The surface that the binder covered on the target, a DUF982 domain-containing protein from Rhizobium, ran from a short helix, through a loop, to a strand and the start of another helix. It mixed exposed hydrophobic side chains with acidic ones. The binder, a 90-residue miniprotein, met it mainly with its first and third helices.

Target sequence: MNQERVEFSEFILWEVPVFIRIGSGVRETIDGPREALEHLLNRWPAERGQQYESAKAACRLSVQHYGSLEEARDSFLSAAREAGVLA

Starting binder: SLERIVRKARRIRRNIKRLRRRSSSSSSQRIAEIRKLIKELKKLIKEFKDFFKENGGSGDDDFSDETYSIMLNYMRTLLAKLRYALAAAQ

This is the structural model for those sequences.
């Protein structure tokens, strides 16, 4: 496994996190697009619309260094608002 | 080594996340934990800068100027988060 690629995407963080709460769970801080993408893919509520799809695409591009970090955060924020998980 | 620096940075990030999850008003124990993490992270940033001075620019694609900038920004972002948490706890 290429350590540099894994470490690189892991080390890209937003200065201002996005706070979410899924269901009755604890409030979580999402600090960057890799963490956001993991939540979108593995932990997201079943109600999934256009903002969800846009956030997945934007976060994927950002972790691959092709997209804007700010655009990924904005898209994730919009997806979190769409899903009603903003905390 | 770079691997040791990365391990320490990951541990500090986990501790920052734990501090955020603990909903509490300001306390001397919480302040002491934050100050300890700030000290550790400042030391780690220095260790990383020294590591780059010794090993950077060798033509090794695994440790480029871009990688240095990304990791340095990562650790500085963690430091900013800790400083914000310290101010909020005081």
């Amino acid at each position: 496994m290429n350590q540099e690629r894994v470490e690189f995407s892991e080390f890209i963080l937003w200065e201002v996190p996005v706070f979410i709460r899924i269901g009755s769970g604890v409030r979580e801080t999402i600090d960057g697009p890799r963490e956001a993408l993991e939540h979108l893919l593995n932990r997201w509520p079943a109600e999934r619309g256009q903002q969800y799809e846009s956030a997945k695409a934007a976060c994927r591009l950002s972790v691959q260094h092709y997209g804007s970090l700010e655009e990924a955060r904005d898209s994730f924020l919009s997806a979190a608002r769409e899903a009603g998980v903003l905390a | 080594s770079l691997e040791r620096i990365v391990r320490k940075a990951r541990r500090i990030r986990r501790n920052i996340k734990r501090l955020r999850r603990r909903s509490s008003s300001s306390s001397s124990q919480r302040i002491a934990e934050i100050r300890k993490l700030i000290k550790e992270l400042k030391k780690l940033i220095k260790e990383f800068k020294d590591f780059f001075k010794e090993n950077g620019g060798s033509g090794d694609d695994d440790f480029s100027d871009e990688t240095y900038s990304i990791m340095l920004n990562y650790m500085r972002t963690l430091l900013a988060k800790l400083r914000y948490a310290l101010a909020a706890a005081q």

Every structure and outcome here is a computed prediction, and none was measured in a laboratory. Each round mutated the best binder so far, called the baseline.

The first round tested I70V in helix 3, where the isoleucine packed on target F8. When it was modeled, the complex was essentially unaffected, and the baseline stayed. Valine only grazed target F8 and F11, so a slightly smaller hydrophobic side chain seemed tolerable.

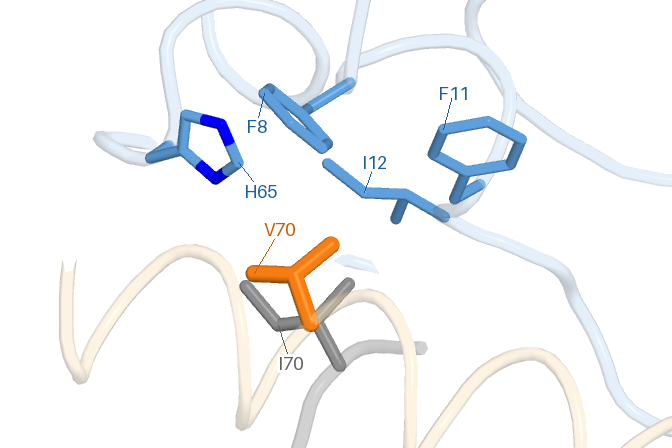
I70V beside target F8, F11, I12 and H65, with the old side chain gray, the new one orange and target residues blue. Each close-up shows one of several predicted models, with close polar atoms joined by dashes; the discussion ignores those that don't recur across predictions.

D62E lengthened a loop aspartate that brushed target E4. With it applied, predicted binding was maintained, and the baseline was kept. The glutamate brushed target F8 instead and binder I70 picked up target H65, but neither acid made a substantial contact.

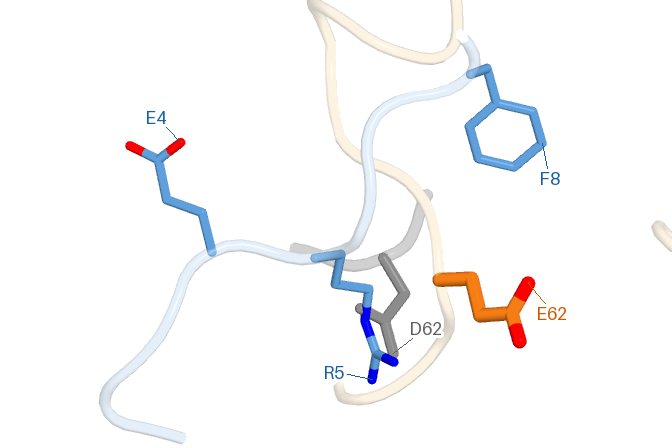
D62E with target E4, R5 and F8.

I70D put an acid in place of the isoleucine resting on target F8. This variant was predicted to bind less strongly and was dropped. It had no reliable docked arrangement. Unlike valine, aspartate would bring a charge against a hydrophobic surface, likely at the cost of its hydration.

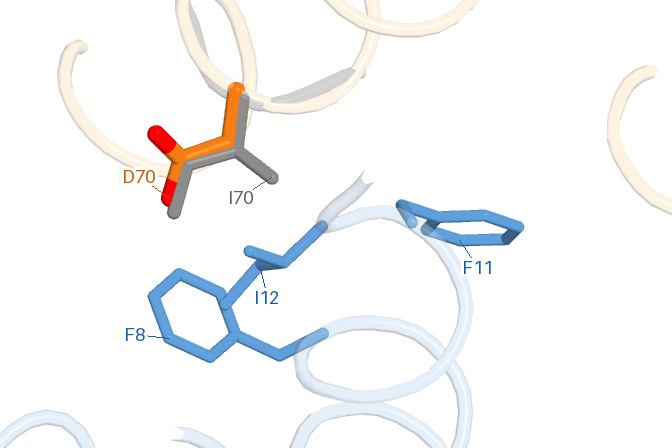
I70D superimposed beside target F8, F11 and I12.

In helix 1, V6N replaced a valine packed on target F11. The thing to know about V6N is that it weakened the predicted interaction, so it was discarded. The binder could not be placed with confidence, perhaps because a short polar amide offered little nonpolar surface to the ring.

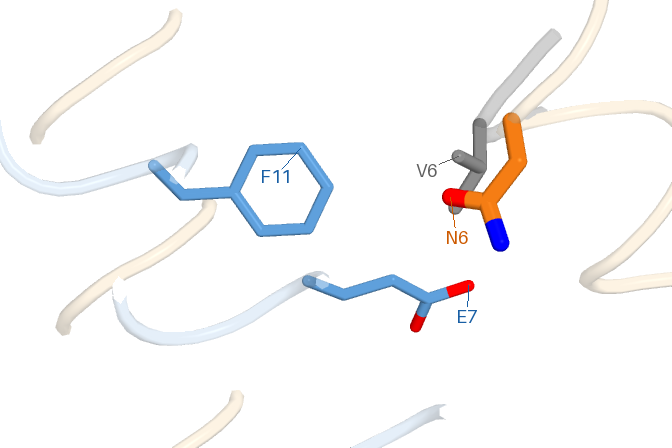
V6N superimposed beside target E7 and F11.

R13N removed a helix 1 arginine that formed salt bridges with target D31 and E35. This binder was expected to bind about as strongly as the baseline, which stood. Asparagine found no lasting partner and the pose shifted: binder K17 lost target T29 and D31, while binder I70 gained target I12. The contacts did not explain why these losses cost so little.

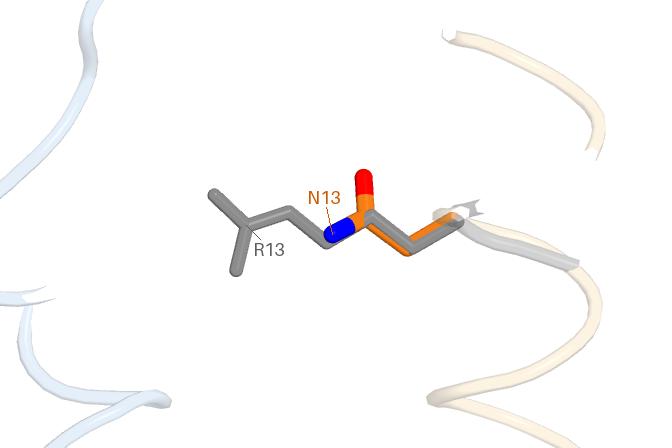
A close-up of R13N, with no target residue near enough to be drawn.

Y74F took the hydroxyl off a helix 3 tyrosine that packed on target F11 and L13. When it was modeled, the complex was greatly stabilized, and this became the baseline. Phenylalanine kept both partners. Binder R13 gained a hydrogen bond to the backbone of target E10 and binder R21 reached target V26, though binder K17 lost one hydrogen bond to target T29 and binder K81 its salt bridge to target D31. The likely reason for the gain was that the ring fitted this hydrophobic site without a hydroxyl to bury.

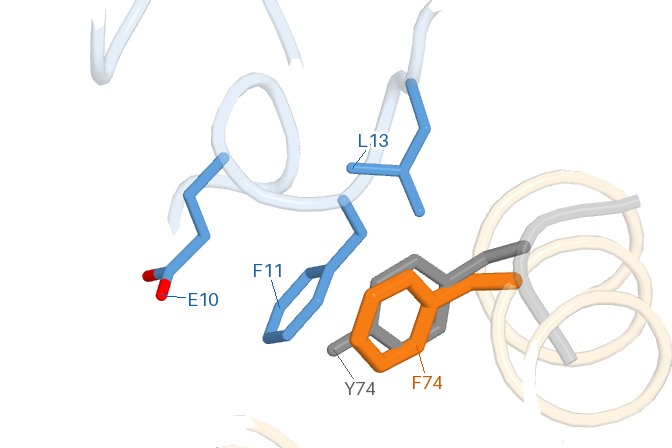
Y74F with target E10, F11 and L13.

E66W changed a helix 3 glutamate that had no persistent target contact. With it applied, computed binding was about the same, and it was not adopted. Tryptophan lay against target E4, R5 and H65, while binder R21 let go of target V26. Added contact area evidently did not guarantee a gain.

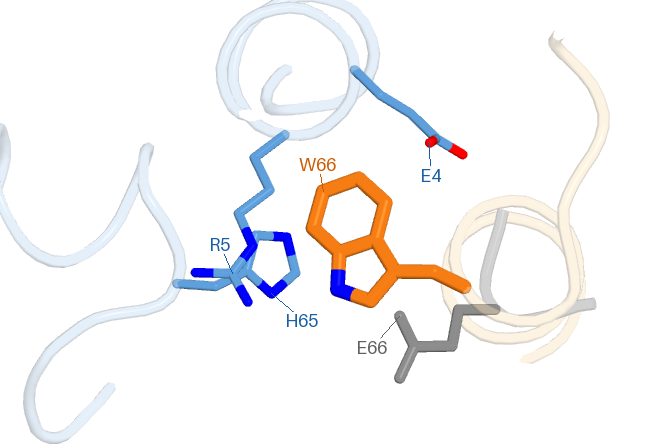
E66W with target E4, R5 and H65.

Next door, T67E replaced a threonine that now packed on target F8. The variant was predicted to bind about as strongly as the baseline, which remained. Glutamate still leaned on that ring, perhaps through its methylene groups, and binder F63 joined it there.

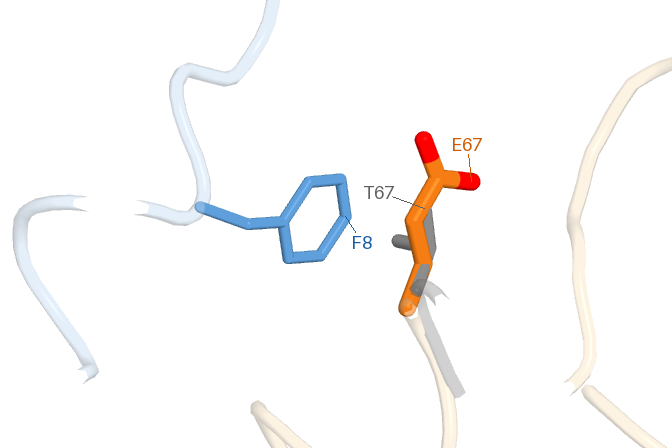
T67E with target F8.

R21E reversed the charge of the helix 1 arginine lying on target V26. It left the predicted interaction about as strong, and the baseline held. Glutamate hydrogen-bonded to the side chain and backbone of target T29, and binder I70 gained target H65. One set of contacts may simply have paid for the other.

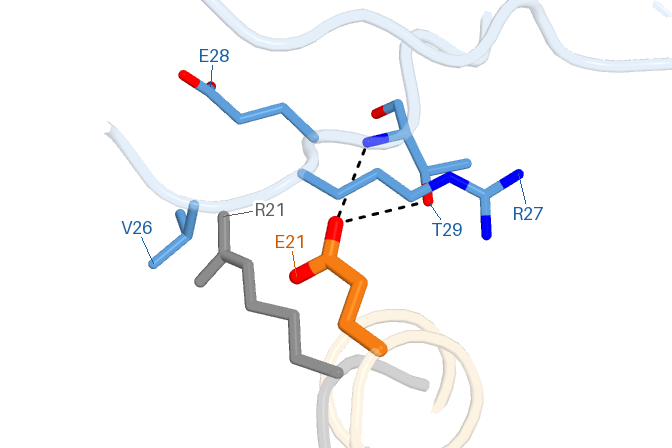
R21E with target V26, R27, E28 and T29.

F74L exchanged the ring on target F11 and L13 for a branched aliphatic side chain. This binder was expected to bind far more weakly, so phenylalanine stayed. No dependable pose emerged. Hydrophobicity alone was apparently insufficient, and the site seemed to need the size and flat face of a ring.

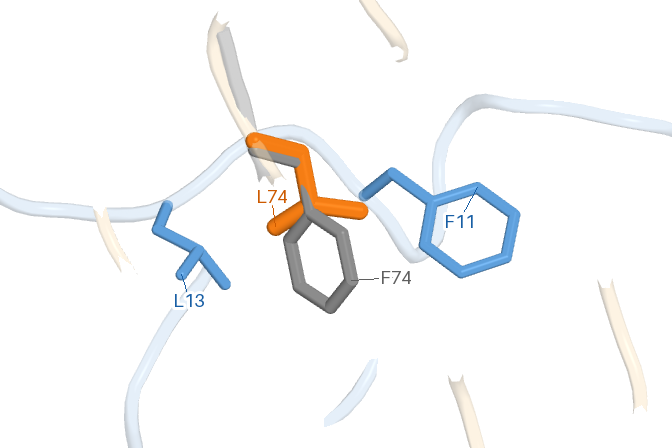
F74L superimposed beside target F11 and L13.

K81W replaced a helix 3 lysine that hydrogen-bonded to the backbone of target E15. When it was modeled, the complex was stabilized, and the mutation joined Y74F in the baseline. Tryptophan itself made no consistent target contact, but binder L78 now packed on target L13. The benefit may have been indirect, through the seating of helix 3.

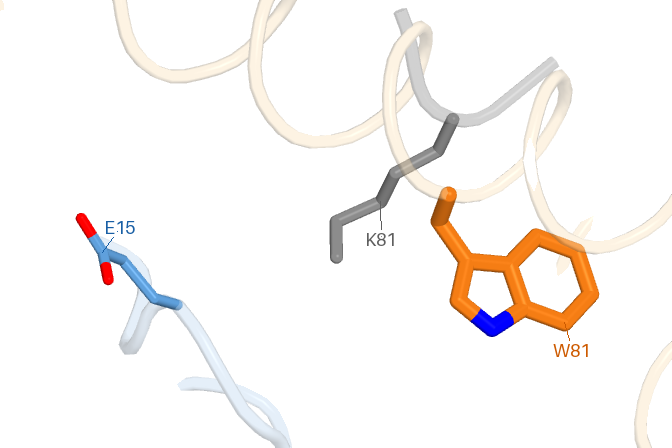
K81W with target E15.

V6K put lysine in place of the valine on target F11. With it applied, predicted binding was enhanced, and it too was carried forward. Lysine packed on target F8 and F11 and formed a salt bridge with target E7. Binder L2, R10 and T67 added packing on target F8, E10 and E4, respectively. Unlike asparagine, lysine could probably cover the rings with its hydrocarbon stem while its charged tip reached an acid.

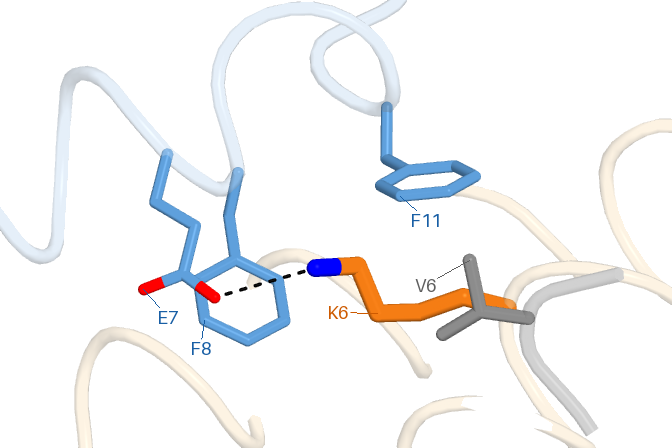
V6K with target E7, F8 and F11.

E66W was then tried on this baseline, where the glutamate skimmed target R5 and Y66. The variant was predicted to bind less strongly and was set aside. Tryptophan packed on target E4, R5, F8 and H65, but binder T67 lost its packing on target E4. A previously neutral mutation may now have competed with a neighbor for the same surface.

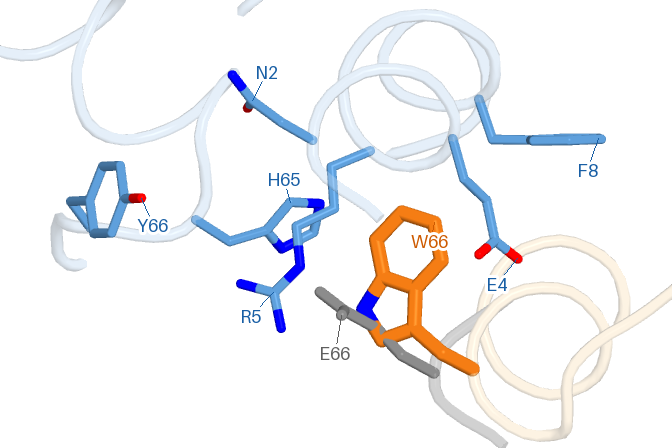
E66W with target E4, R5, F8, H65 and Y66.

K17L removed a helix 1 lysine that hydrogen-bonded to target T29 and paired with target D31 and E35. It weakened the predicted interaction, and lysine was retained. Leucine made only glancing contact with target T29 and D31, as might be expected of a side chain with neither charge nor hydrogen-bond donor.

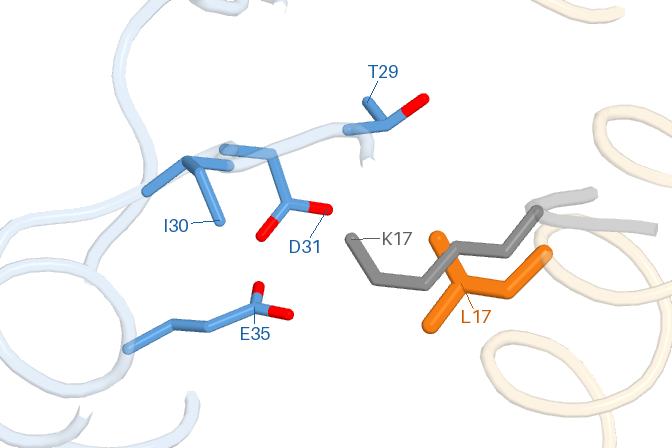
K17L with target T29, I30, D31 and E35.

R21D replaced the arginine on target V26, which by now also formed a salt bridge with target E28. This binder was expected to bind about as strongly as the baseline, which was left in place. Aspartate hardly reached target R27 and T29, while the backbone of binder R20 gained a hydrogen bond to target R27. As with R21E, the position seemed indifferent to charge.

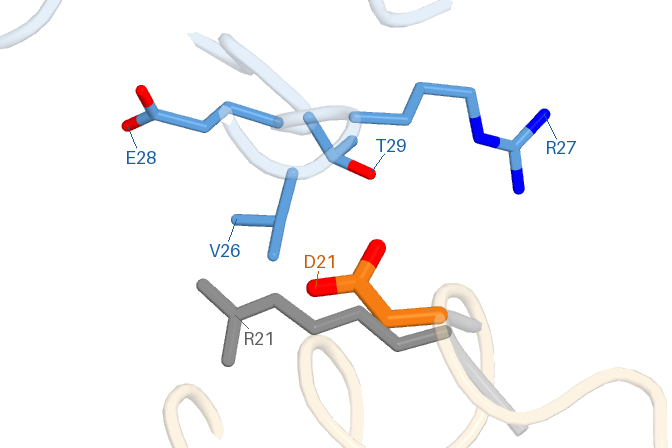
R21D with target V26, R27, E28 and T29.

A9L enlarged a helix 1 alanine at the fringe of target F11. When it was modeled, the complex was destabilized, and alanine was kept. Leucine packed on that ring, but binder R10 lost its packing there and binder L78 left target L13. The extra bulk probably disturbed the fit of both helices.

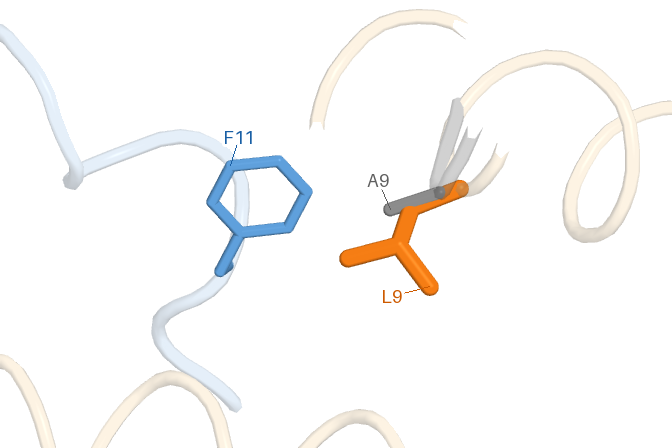
A9L superimposed beside target F11.

The best design overall was therefore V6K+Y74F+K81W, predicted to bind far better than the starting binder, with a confidently modeled interface.

Final binder: SLERIKRKARRIRRNIKRLRRRSSSSSSQRIAEIRKLIKELKKLIKEFKDFFKENGGSGDDDFSDETYSIMLNFMRTLLAWLRYALAAAQ

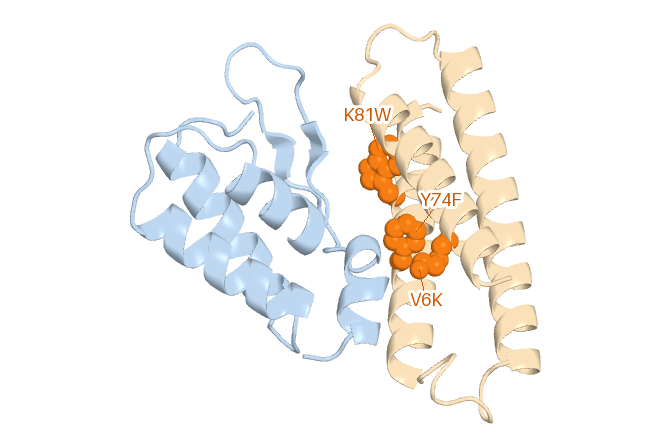
The whole final complex, with the target pale blue, the binder pale orange and the side chains that differ from the start as orange spheres.

Taken together, the predictions favored hydrophobic cover for target F8, F11, I12 and L13. Binder position 74 mattered most, with phenylalanine preferred to tyrosine and leucine faring badly. Position 70 accepted isoleucine or valine, and binder M71, T77 and L78 extended the packing. Tryptophan was favored at 81, though without a steady contact of its own.

Around that patch, the predictions favored long, positive side chains facing the target's acids: binder K6 for target E7, and binder K17 for target T29, D31 and E35. Binder R10, R13 and R20 added salt bridges, although R13 could be replaced, and positions 21, 62 and 67 tolerated the mutations tried. The modeled choices to avoid were a short polar residue at 6, a charge like aspartate's at 70, a hydrophobic replacement at 17, and extra bulk at 9 or, in the final background, at 66.